# Fitting a minibinder to a YokE-like PH domain

The surface this binder covers is a patch of strands and adjoining loops, where aromatic and other nonpolar side chains lie among lysines and an arginine. It belongs to a YokE-like PH domain-containing protein from Sporomusa.

Target sequence: MKPYDWKKAENCFGGANIYEYRLAIKTDEVLITGLSTAGTVKYHRNFPRPFFQANLSDGTLVKGVIADSVIKVSFPQVDWEGSKKQFESFLTDLINRHPGRER

Starting binder, 67 residues: SEEMKKKAKKIIERIYETFLKMDLSNPGDEALYERNMKKLQEILDLAKQGKVEEAEKRLEKFEKEIQ

In silico complex, binder last:
């Protein structure tokens, strides 16, 4: 059973390959730390629910709001299917290792 | 007031939605990203001060600017 569901998002500007992922966990600092192993994370703690954006090394962008179960993911247009497959494998590992994840 | 708090909460939720919708086509523009986050912070501050109408007007303007 996958620890997430996804759908293609249509509410972003510019027509990029953007997907909405609903996770089996709520986003938190543990997830952010995991994302930082694959890229650079900007974390805006000034908001009541902090925003984050992860720029992964392959050009994949991940955006979210802490304590939300949904993230927005943008894949590079070159080989987006490959990037999506790699991201989903990475995401599965992150969620399955998450301390709040029931096994 | 109770109505003012309710309106401020709606603006704050719309700020979250706006962040999630922001243009992903230029992910490497650090300066643009920081300017946009600063504008969202200013709108949040207005909502927290109870300046709900001003916050809403600025958020609408911001949403048009990022399209």
């Amino acid at each position: 059973m996958k620890p997430y569901d996804w759908k293609k998002a249509e509410n972003c500007f510019g027509g990029a390959n953007i997907y909405e992922y609903r996770l089996a966990i709520k986003t938190d600092e543990v997830l952010i730390t995991g994302l930082s192993t694959a890229g650079t994370v900007k974390y805006h703690r000034n908001f009541p629910r902090p925003f984050f954006q992860a720029n992964l090394s392959d050009g994949t962008l991940v955006k979210g709001v802490i304590a939300d179960s949904v993230i927005k993911v943008s894949f590079p247009q070159v080989d987006w299917e490959g990037s999506k497959k790699q991201f989903e494998s990475f995401l599965t590992d992150l969620i399955n290792r998450h301390p709040g994840r029931e096994r | 007031s109770e109505e003012m708090k309710k309106k401020a909460k709606k603006i704050i939720e719309r700020i979250y939605e706006t962040f999630l919708k922001m243009d992903l086509s230029n992910p490497g523009d650090e300066a643009l990203y920081e300017r946009n986050m600063k504008k969202l912070q200013e709108i949040l501050d207005l909502a927290k001060q109870g300046k709900v109408e001003e916050a809403e007007k600025r958020l609408e303007k911001f949403e048009k600017e990022i399209q």

Every structure and binding effect here comes from computation, not experiment. Each step mutates the baseline, the best binder so far, and its mutations carry forward only if it ranks higher.

## The two contacting helices

Binder Y16, in helix 1, lies against target R49, F51 and V65 and hydrogen-bonds to the R49 backbone. What does Y16H do?

Result: Predicted affinity is lower, and the binder cannot be placed reliably. The shorter histidine probably cannot reproduce both the hydrogen bond and the packing.

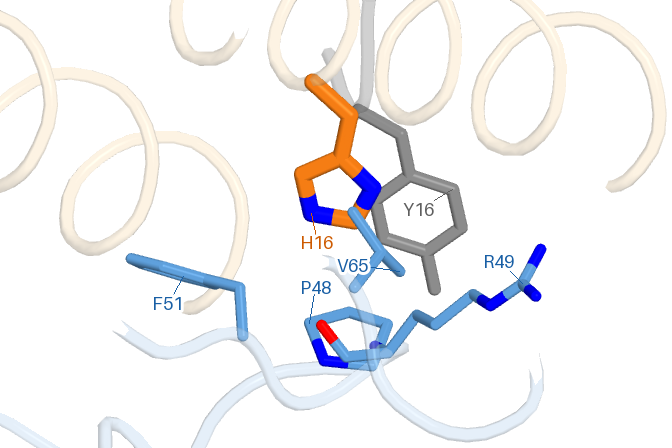
Y16H by target P48, R49, F51 and V65, with the old side chain gray, the new one orange and target residues blue. Throughout, dashed lines are the polar contacts of just the one model drawn; the text follows the consensus of the predictions, so the two can differ.

Binder L20 touches target K63, G64, V65 and K72. In helix 2, binder E34 has no steady partner and L40 meets target F47. How do L20Y, E34F and L40Y fare together?

Result: The variant ranks lower, with no dependable pose. Three new rings may crowd the interface, but their effects cannot be separated.

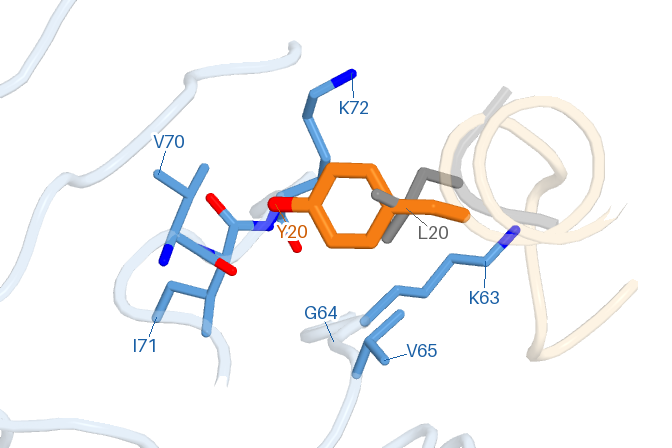
L20Y, overlaid on the earlier pose, near target K63, G64, V65 and K72.

Further along helix 2, binder L44 rests on target F47 and P48. What about L44Y?

Result: The ranking is essentially unchanged, so leucine stays. Tyrosine keeps both partners. Binder Q41 gains a hydrogen bond to the target N46 backbone while binder L40 loses target F47, perhaps an even trade.

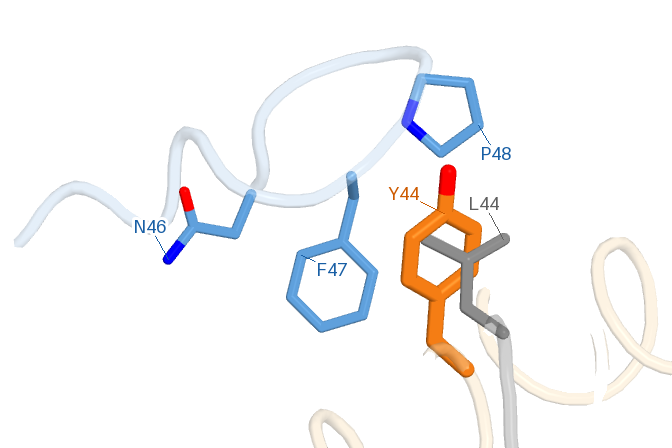
L44Y beside target N46, F47 and P48.

## The loop between the helices

Binder P27 leans on target L61. What follows from P27E?

Result: Predicted affinity is about the same, and proline remains. Glutamate finds no lasting partner, suggesting that the original contact contributes little.

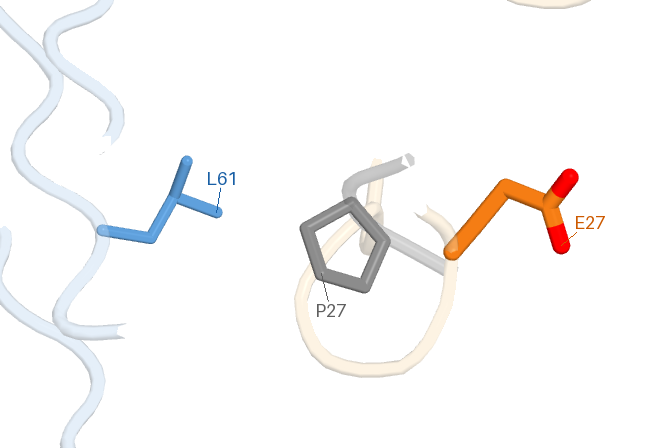
P27E near target L61.

Binder S25 makes no consistent contact with the target. Does S25N matter?

Result: It ranks higher and joins the baseline. Asparagine grazes target G14 and A16, while binder I66 leaves target F13. These small shifts do not clearly explain the gain.

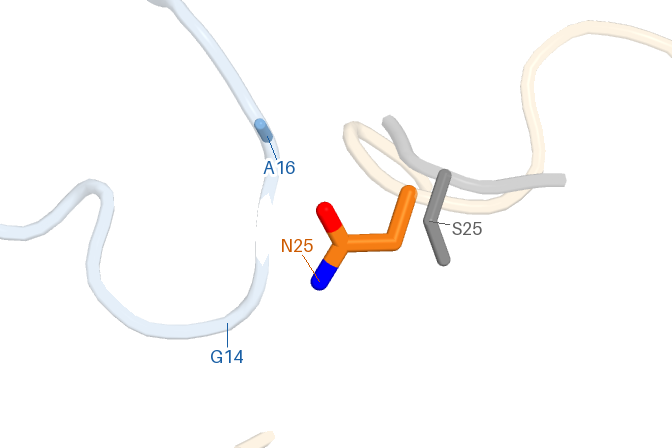
S25N with target G14 and A16.

Binder M22 hydrogen-bonds through its backbone to target K63. What happens with M22R?

Result: The mutation is computed to be favorable and is kept. The backbone bond persists. Binder E13 gains a salt bridge to target R49, and binder Y16 and F19 reach target F47 and Q53, respectively. Binder L24 and L40 lose target I18 and F47. The benefit may therefore be indirect, through a change in how the binder sits.

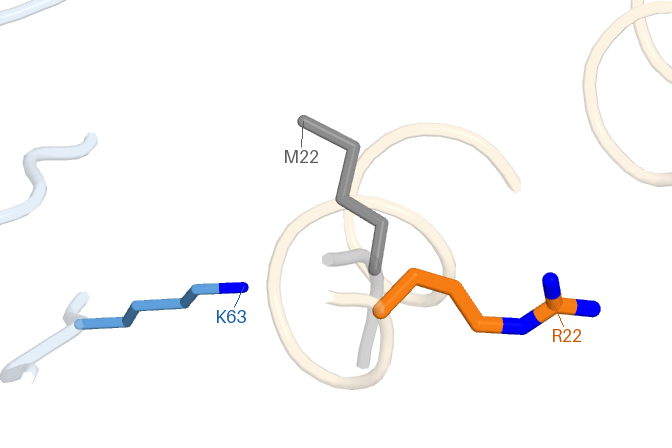
M22R next to target K63.

## Helix 1 and its neighbors

Binder L20 now covers target K63, G64 and V65. How does L20F compare?

Result: This is expected to be a stronger binder and becomes the baseline. The partners stay the same, although binder Y16 loses target F47. Glycine has no side chain, so a flat ring may fill the space over target G64 better.

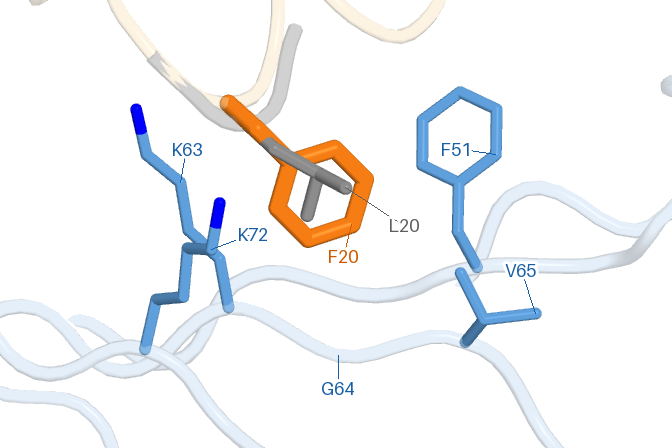
L20F among target F51, K63, G64, V65 and K72.

Binder E13 pairs with target R49, binder F20 covers target K63 through V65, and binder D23 brushes target L61. What do E13D, F20Q and D23E bring?

Result: Predicted affinity is far lower. Only glancing contacts remain at these positions: aspartate with target R49, glutamine with target K63 and V65, and glutamate with target F13 and L61. Losing the ring, the salt bridge or both could be responsible.

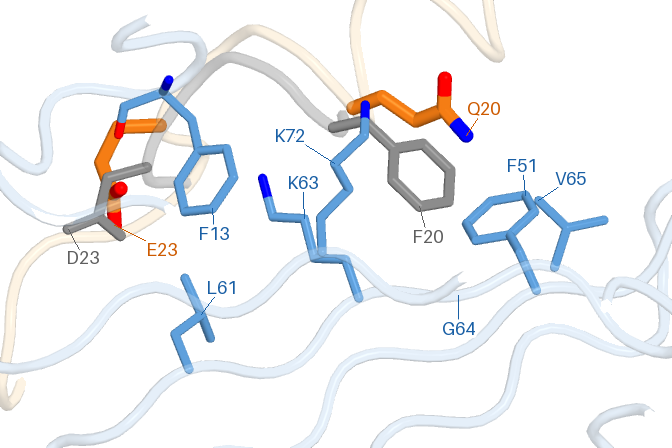
F20Q and D23E near target F13, L61, K63 and V65.

Binder F19 contacts target F51, Q53 and K63, and binder R22 touches target F13; both backbones bond to K63. Binder Y33 meets target K42, H44 and Q53, hydrogen-bonding to H44. Where do F19I, R22A and Y33A leave the design?

Result: It ranks far lower. Isoleucine keeps the backbone bond and touches target F47 and F51, while binder Y16 trades F51 for F47. Binder A22 merely skims target K63, and A33 has no regular partner. Smaller side chains probably leave gaps, though no single mutation can be blamed.

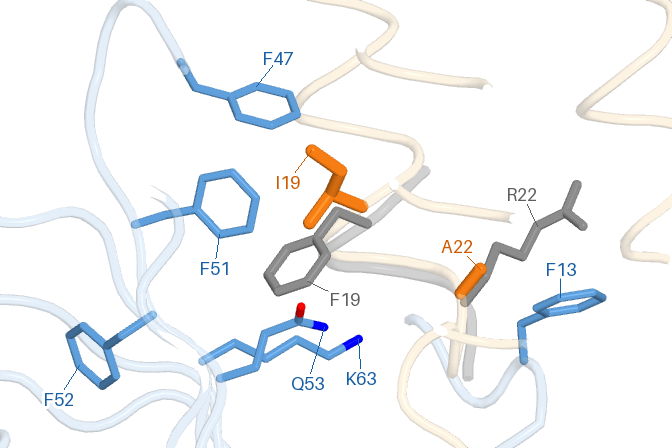
F19I and R22A with target F13, F47, F51, Q53 and K63.

What if only binder F19, seated on target F51, Q53 and K63, changes, through F19Q?

Result: A much weaker binder is expected, and its placement is uncertain. Polar, flexible glutamine is probably a poor substitute for a ring beside target F51.

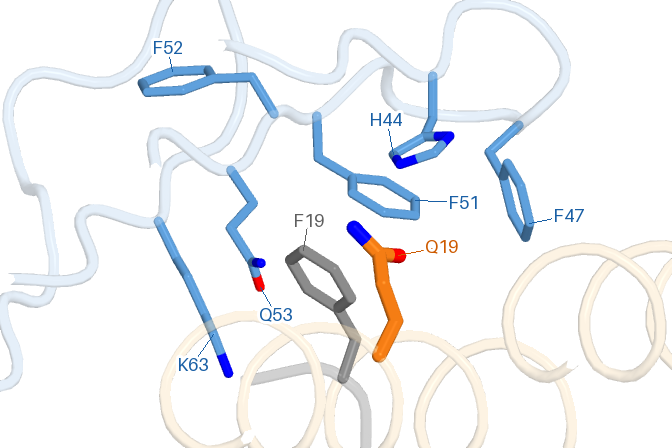
F19Q, superimposed on the earlier pose, by target F51, Q53 and K63.

Binder F20 lies across target K63, G64 and V65. How does F20W perform there?

Result: It is far inferior by the score, and no trustworthy pose emerges. The double ring may be too bulky for this site.

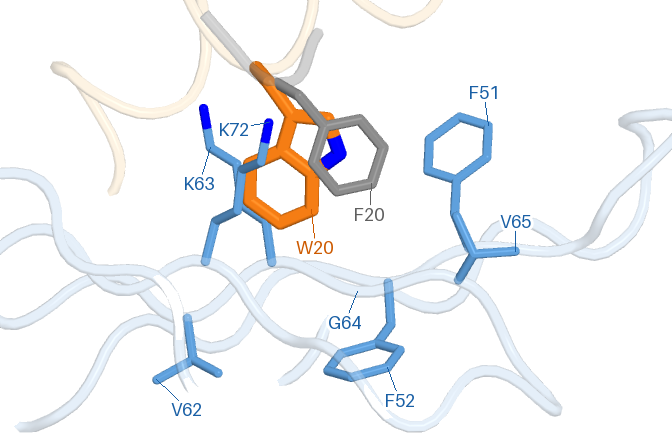
F20W, overlaid on the earlier pose, by target K63, G64 and V65.

Binder I12 sits against target P48. What is the effect of I12L?

Result: The swap is computed to be strongly unfavorable, leaving the binding position unresolved. The two residues are isomers, so the location of the branch may matter, but no contacts are available to confirm it.

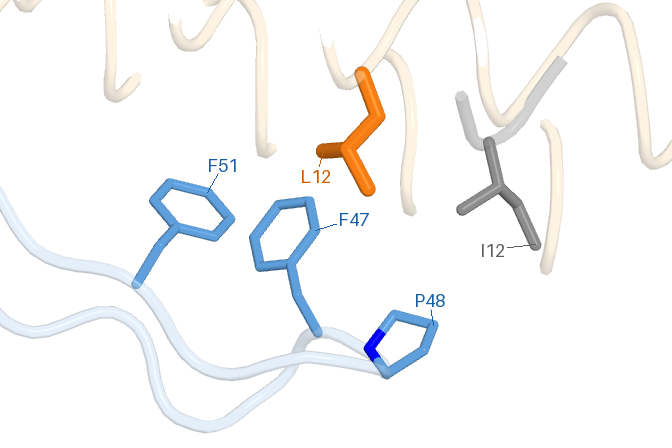
I12L, placed on the earlier pose, near target F47, P48 and F51.

## Helix 2 and the target strands

Binder M37 touches target H44, F47 and F51, and binder L44 touches target F47 and P48. Binder L59, in helix 3, has no stable target contact. What comes of M37I, L44Y and L59I?

Result: The combination is superior by the score, and all three enter the baseline. Binder I37 retains target H44 and F51, Y44 keeps leucine's partners, and I59 still has none. Binder L40 regains target F47, while the binder's E13 loses its salt bridge. Helix 2 may fit more snugly, but credit cannot be assigned; L44Y alone is neutral on the starting design.

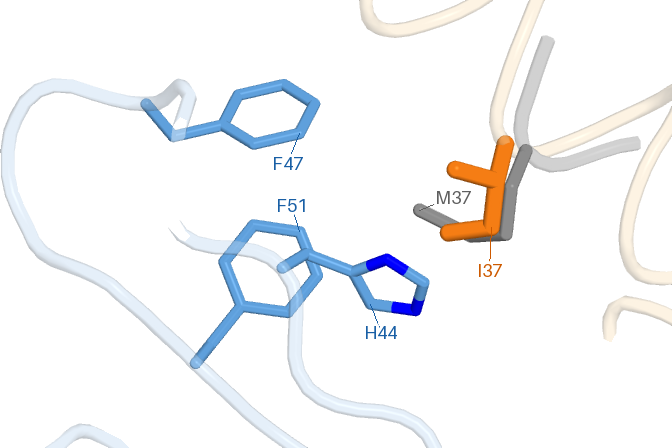
M37I against target H44, F47 and F51.

With binder F20 still on target K63, G64 and V65, what does F20I do?

Result: Predicted affinity is much lower. Isoleucine touches the same residues, but binder Y16 loses target V65. An early-branching side chain may cover this strand less well than a flat ring and unsettle its neighbor.

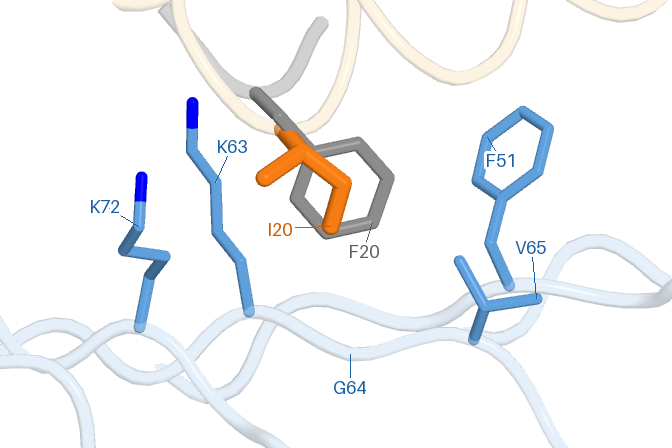
F20I beside target K63, G64 and V65.

Binder D23 grazes target L61 and K63, binder E30 forms a salt bridge with target K42, and binder Y44 rests on target F47 and P48. How do D23I, E30D and Y44F rank?

Result: They rank far lower, with no credible pose. Shortening the acid might break the salt bridge, but either other mutation could contribute.

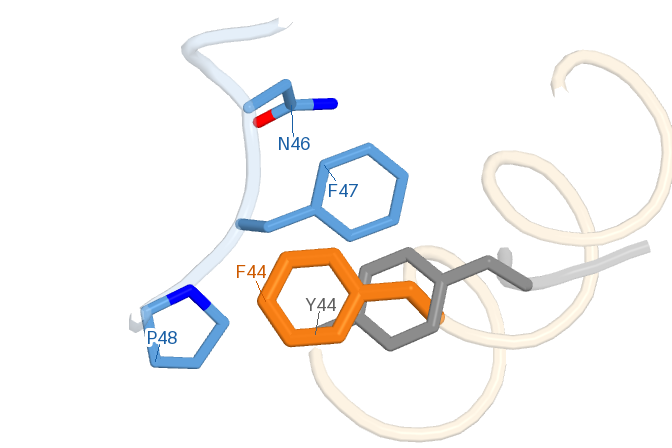
Y44F near target N46, F47 and P48.

Binder Y33 nestles against target K42, H44 and Q53 and hydrogen-bonds to H44. What about Y33R?

Result: This variant is expected to be a far weaker binder. Arginine only brushes target Q53, N55 and L61, and binder L40 loses target F47. The missing ring and hydrogen bond probably matter, and target K42 may repel the new charge.

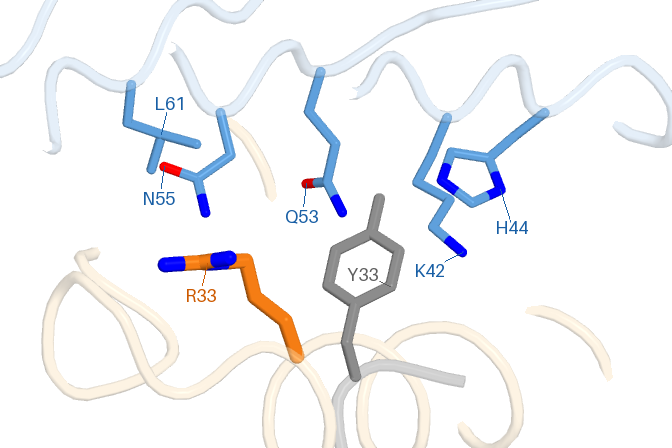
Y33R among target K42, H44, Q53, N55 and L61.

## The whole interface

The best design carries L20F, M22R, S25N, M37I, L44Y and L59I. It ranks far higher than the start, and its interface is confidently predicted.

Final sequence: SEEMKKKAKKIIERIYETFFKRDLNNPGDEALYERNIKKLQEIYDLAKQGKVEEAEKRIEKFEKEIQ

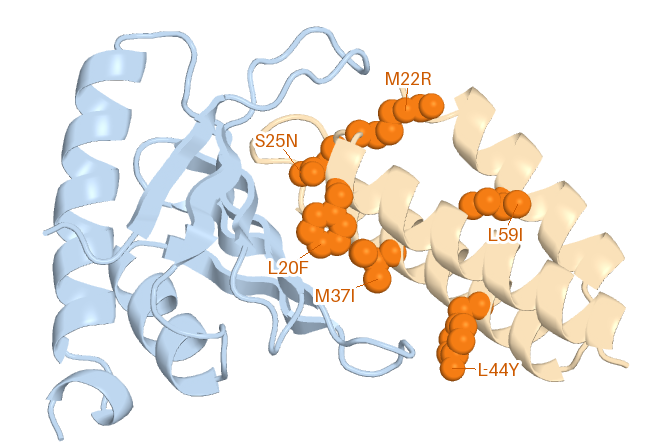
The final complex, with the target pale blue, the binder pale orange and side chains changed from the start as orange spheres.

The predictions favor a binder with an aromatic center. Y16 bonds to the target R49 backbone, F19 lies beside target F51, F20 covers target K63 through V65, and Y33 bonds to target H44. At position 20, phenylalanine outranks leucine and far outranks isoleucine and tryptophan, so shape appears to count as well as hydrophobicity.

Around that center, the favored binder places I12 on target P48, I37 on target H44 and F51, and L40 and Y44 on target F47. Its acidic E30 and E34 pair with target K42, though neither is tested alone. In its loop, arginine is preferred at 22, whose backbone bonds to target K63, and asparagine at 25.

The predictions argue against exchanging the central rings for smaller, more polar or charged side chains, enlarging F20, or assuming that a swap as modest as I12L is harmless.